# Nanobody variants against dihydroneopterin aldolase

The target is dihydroneopterin aldolase, a folate biosynthesis enzyme, from Alphaproteobacteria.

Its sequence, possibly one domain of the protein: MTVTVTRHFHLEGLECACRIGAYDHERLGPQRVIIDAEIRLSGETEPQRDTLEATLNYDMIRSSILQIATSRHFDLQETLAREIFDSLAGLAGVTGVRVRTAKPEAYEDCRQIAYELSSLS

The binder is a nanobody (VHH) that starts as: QLQLVESGGGLVQAGGSMRLSCAASGTLKIRSMGWHRQAPGKQRELVARISKTWAYYDDSVKGRFTISRDNTKNTVYLQMNSLKVEDTAVYYCAATALARTIGDPGKLYWGQGTQVTVSS

Numbering runs sequentially along each chain, without an antibody scheme. The target site spans Glu15 to Ala17, much of the stretch from Tyr23 to Arg32, and an acidic loop carrying Glu105, Ala106 and Glu108. All structures and changes in binding here come from computation, not measurement.

1. What happens with tyrosine in place of Ser32, in CDR1 of a starting nanobody that has no reliable modelled pose? Predicted binding is stronger, and this design becomes the current lead. Tyr32 rests against target Gln31 and hydrogen bonds to target Glu105 and the backbone of target Arg32. Its long, hydroxyl-tipped side chain probably spans a gap that serine cannot.

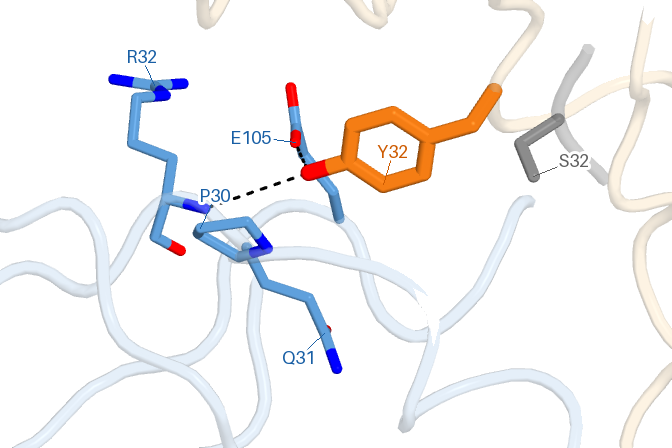
Tyrosine (new, orange) in place of Ser32 (old, gray), with target Pro30, Gln31, Arg32 and Glu105 in blue. Throughout, dashed lines are the polar contacts of just the one model drawn; some don't hold up in repeat predictions, and the text doesn't count them.

2. How does the nanobody fare with leucine in place of Tyr56, a CDR2 residue lying against target Ala17 and Pro30? Predicted binding is far weaker, so Tyr56 stays. The complex can no longer be modelled with confidence, which suggests that this small nonpolar patch needs the broad face of a ring.

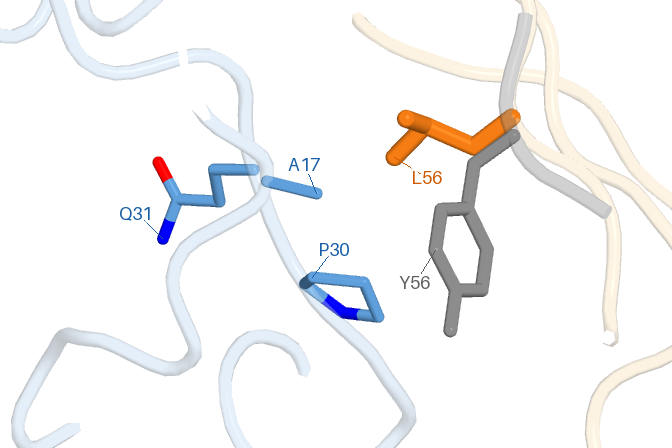
Leucine in place of Tyr56, with target Ala17, Pro30 and Gln31.

3. What about tyrosine in place of Thr96, which meets target His25 from CDR3? The prediction is for weaker binding, and threonine is kept. No dependable pose emerges, perhaps because the much larger side chain has no room beside the histidine.

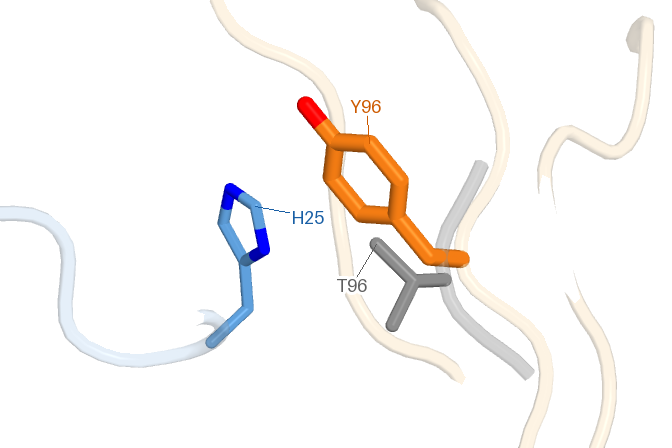
Tyrosine in place of Thr96, with target His25.

4. What comes of valine in place of Leu108, a CDR3 residue touching target Leu28? Binding is predicted to be stronger, and valine joins Tyr32 in the current lead. Val108 contacts both Leu28 and His25 of the target. The shorter side chain may fit more snugly against these helical residues while remaining hydrophobic.

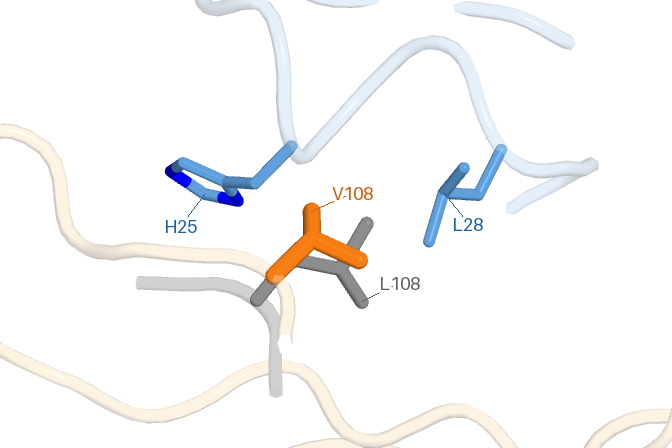
Valine in place of Leu108, with target His25 and Leu28.

5. What is the effect of histidine in place of Tyr32, which in the current lead only grazes target Pro30, Gln31, Arg32 and Glu105? Predicted binding becomes much weaker, and tyrosine remains. His32 does hydrogen bond to target Glu105, so the contacts do not explain the loss.

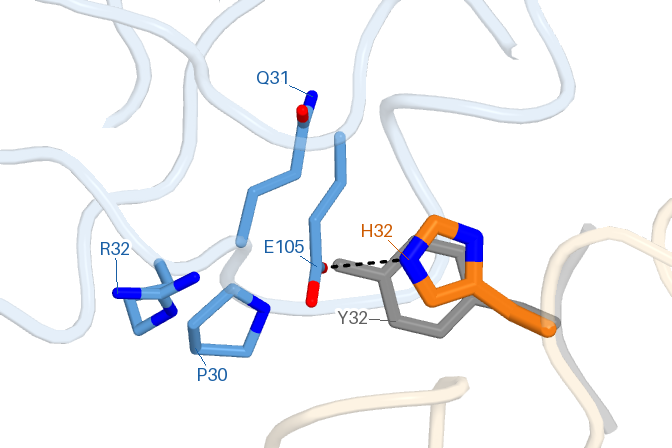
Histidine in place of Tyr32, with target Pro30, Gln31, Arg32 and Glu105.

6. How does a design do with lysine in place of Arg31 and isoleucine in place of Pro105? In CDR1, Arg31 hydrogen bonds to the backbone of target Ala106. In CDR3, Pro105 leans on target Tyr23 and hydrogen bonds through its backbone to target His25. The pair gives far weaker predicted binding and is dropped. Lys31 and Ile105 still touch target Ala106 and Tyr23 respectively, but both hydrogen bonds are gone. Losing these, or proline's rigidity, could be responsible, though neither replacement is tested alone.

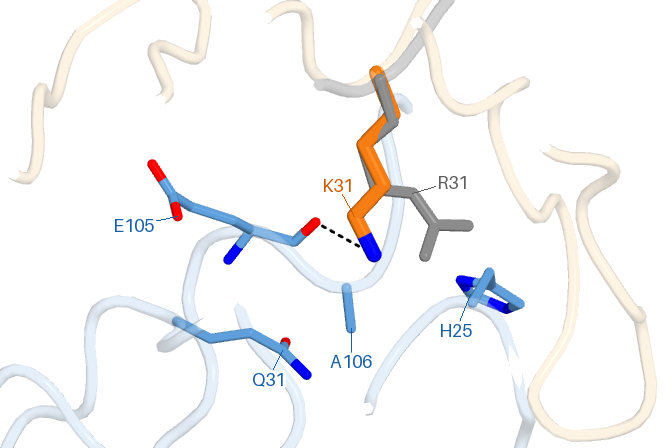
Lysine in place of Arg31, with target His25, Gln31, Glu105 and Ala106.

7. What follows from phenylalanine in place of Tyr32 and isoleucine in place of Arg49? Tyr32 lightly brushes target Pro30 to Arg32 and Glu105, while Arg49, in CDR2, lies on target Gly29 and hydrogen bonds to the backbone there and at Pro30. Predicted binding is weaker, and the current lead stands. Phe32 sits against target Glu105, Ile49 scarcely reaches target Pro30, and binder His36 gains a hydrogen bond to the backbone of target Leu28. Both replacements remove hydrogen bond donors, so either might account for the decline.

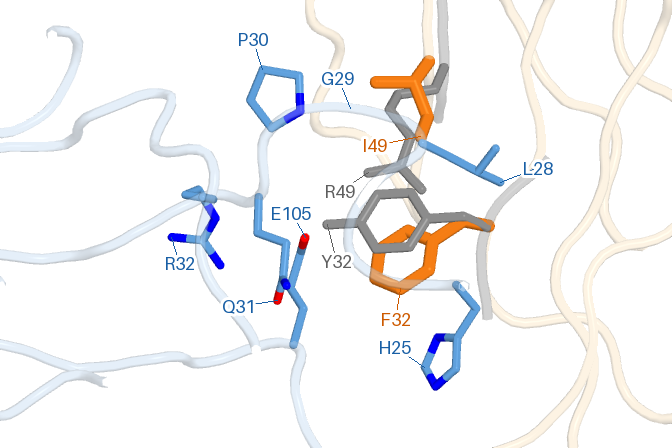
Isoleucine in place of Arg49 and phenylalanine in place of Tyr32, with target His25, Leu28 to Arg32, and Glu105.

8. What do phenylalanine in place of Arg49 and threonine in place of Ser51 do together? Arg49 holds the target backbone at Gly29 and Pro30, and Ser51, also in CDR2, hydrogen bonds to target Glu105. Much weaker binding is predicted, so neither is retained. Thr51 preserves the bond to the glutamate, whereas Phe49 covers target Gly29 and Pro30 without hydrogen bonding. That makes the missing arginine the likelier cause, without proving it.

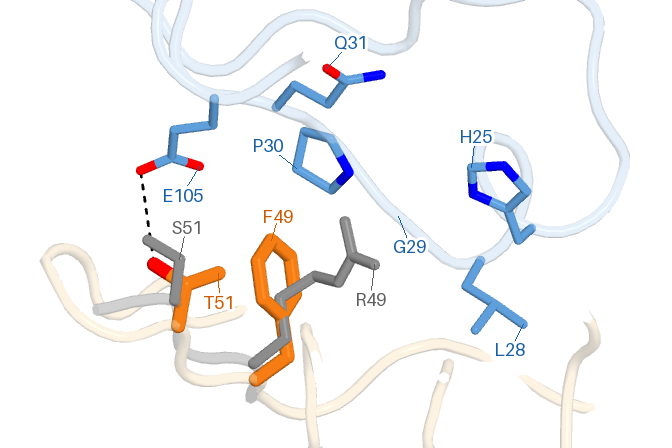
Phenylalanine in place of Arg49 and threonine in place of Ser51, with target residues including Gly29, Pro30 and Glu105.

9. What about leucine in place of Arg31 with proline in place of Arg49? Both arginines hydrogen bond to target backbone, the first at Ala106 and the second at Gly29 and Pro30. Predicted binding is far weaker, and the design is set aside. Leu31 only skims target His25, Glu105 and Glu108, Pro49 has no consistent partner, and binder Lys29 loses its salt bridge to target Glu108. The lost polar contacts may matter, and proline may also distort the nanobody's backbone.

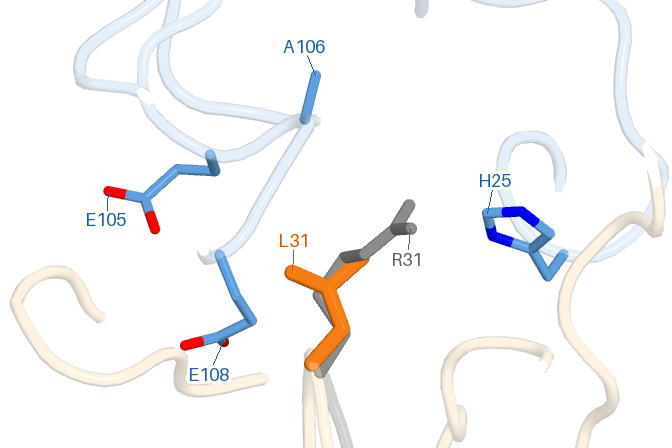
Leucine in place of Arg31, with target His25, Glu105, Ala106 and Glu108.

10. What results from serine in place of Arg31 and glutamate in place of Thr53? Arg31 hydrogen bonds to the backbone of target Ala106, and Thr53, in CDR2, to target Glu105. Predicted binding comes out stronger, and both enter the current lead. Ser31 makes only faint contact with target Glu105, while Glu53 forms a salt bridge with target Arg32. Binder Tyr32 also regains its contact with target Gln31 and its hydrogen bond to the backbone of target Arg32. The new charge pair plausibly steadies the nanobody against this strand, but the two replacements' contributions cannot be separated.

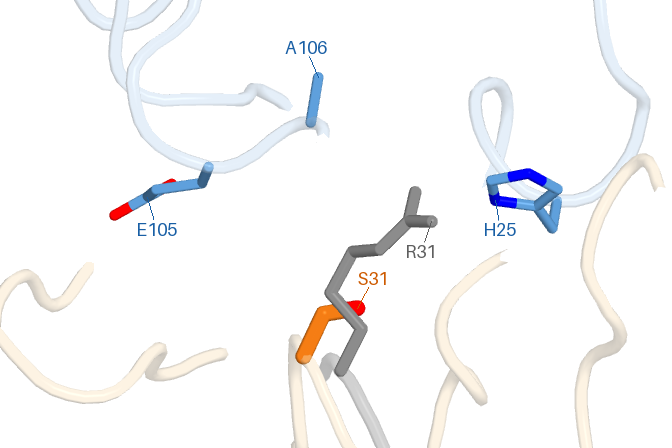
Serine in place of Arg31, with target His25, Glu105 and Ala106.

11. How does serine fare in place of Lys29, a CDR1 residue that lies against target Glu108 and forms a salt bridge with it? Predicted binding is about the same, and lysine stays. Ser29 hydrogen bonds to that glutamate, which may make up for the lost charge pairing.

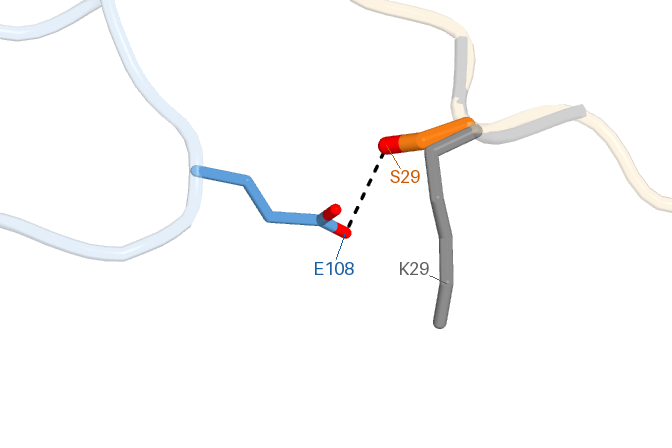
Serine in place of Lys29, with target Glu108.

12. What happens with asparagine in place of Lys29, the salt bridge partner of target Glu108? Predicted binding is essentially unchanged, and the current lead holds. Asn29 touches and hydrogen bonds to the glutamate, while binder Leu98 loses contact with it. A neutral polar side chain seems sufficient here.

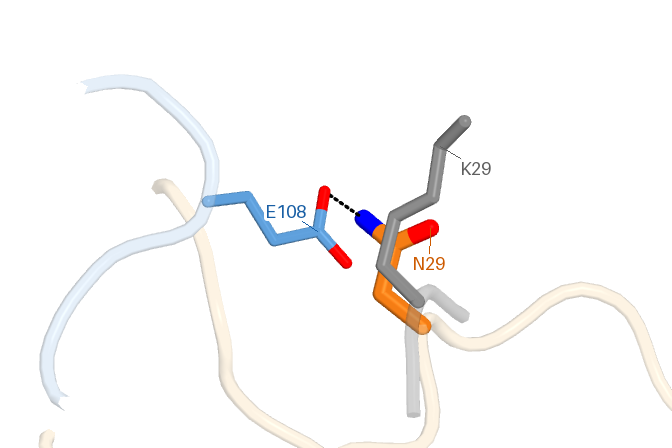
Asparagine in place of Lys29, with target Glu108.

13. What does histidine in place of Tyr32 do with Ser31 and Glu53 present in the binder? The tyrosine now rests on target Gln31 and Glu105, hydrogen bonding to the latter and to the backbone of target Arg32. Binding is predicted to be weaker, so tyrosine is kept. His32 maintains both interactions with target Glu105 but neither with the strand, probably because it is too short to link the two.

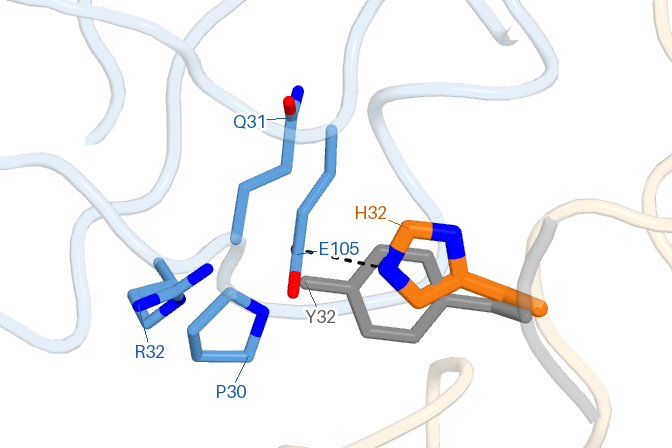
Histidine in place of Tyr32, with target Pro30, Gln31, Arg32 and Glu105.

14. What comes of arginine in place of Glu53 and aspartate in place of Gly106? Glu53 pairs with target Arg32, and Gly106, in CDR3, just brushes target His25. The result is far weaker predicted binding, and neither is carried forward. Arg53 loses the salt bridge and hardly reaches target Glu105, while Asp106 sits against target His25. Binder Tyr32 loses its hold on target Gln31 and Arg32, and binder Lys29 its packing against target Glu108. Repulsion between the arginines is a plausible cause, though the aspartate may contribute.

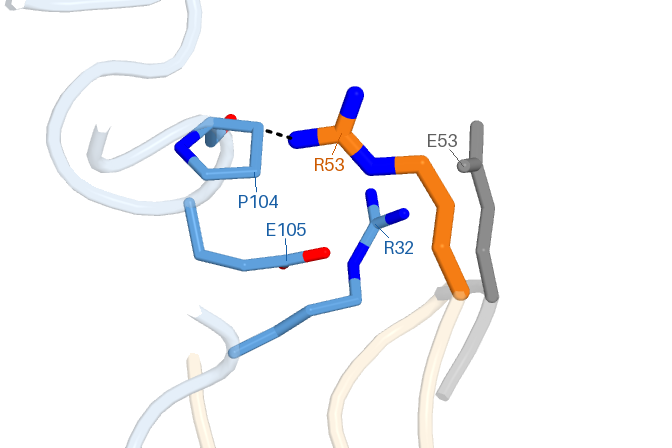
Arginine in place of Glu53, with target Arg32, Pro104 and Glu105.

15. What is the effect of leucine in place of Gly106, which makes only slight contact with target His25? Predicted binding is weaker, and glycine remains. Leu106 lies against the histidine, but binder Pro105 loses its contact with target Tyr23 and its backbone hydrogen bond to target His25. The added bulk probably shifts the CDR3 loop.

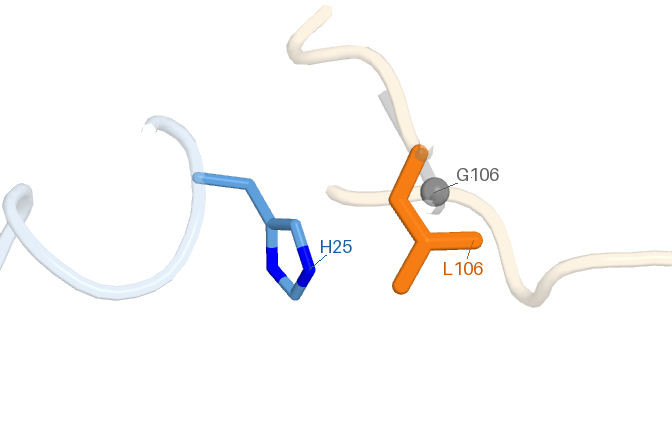
Leucine in place of Gly106, with target His25.

The best design overall is design 10, which differs from the start by Ser31, Tyr32, Glu53 and Val108. Its predicted binding is far stronger than the starting nanobody's, and its interface is modelled with moderate confidence.

Its sequence: QLQLVESGGGLVQAGGSMRLSCAASGTLKISYMGWHRQAPGKQRELVARISKEWAYYDDSVKGRFTISRDNTKNTVYLQMNSLKVEDTAVYYCAATALARTIGDPGKVYWGQGTQVTVSS

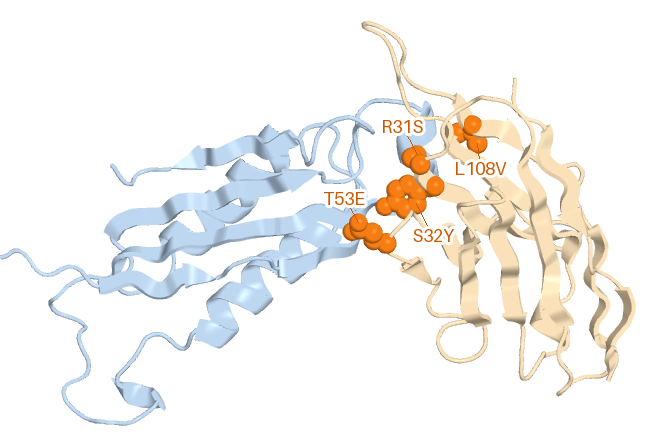
The whole final complex, with the target pale blue, the binder pale orange and side chains that differ from the start as orange spheres.

Along the target's Gly29 to Arg32 stretch, the predictions favor a binder with tyrosine at 32 to link the strand to target Glu105, and an aromatic ring at 56 to cover target Ala17 and Pro30 alongside binder Trp54. They also favor arginine at 49 for backbone hydrogen bonds and glutamate at 53 opposite target Arg32, together with serine at 31, although that evidence comes from paired replacements.

Around target His25 and Leu28, they favor compact binder residues, Thr96 and Val108, with framework His36 and Trp110 also touching the leucine. Binder Pro105 and Gly106 appear to hold CDR3 against target Tyr23 and His25. At the acidic loop, binder Ser51 hydrogen bonds to target Glu105, while binder Leu98, Arg100 and position 29 meet target Glu108. Lysine, serine and asparagine serve about equally at 29.

The predictions argue against bulk at binder positions 96 and 106, histidine at 32 and leucine at 56, and, less certainly, against nonpolar residues at 49 or a positive charge at 53.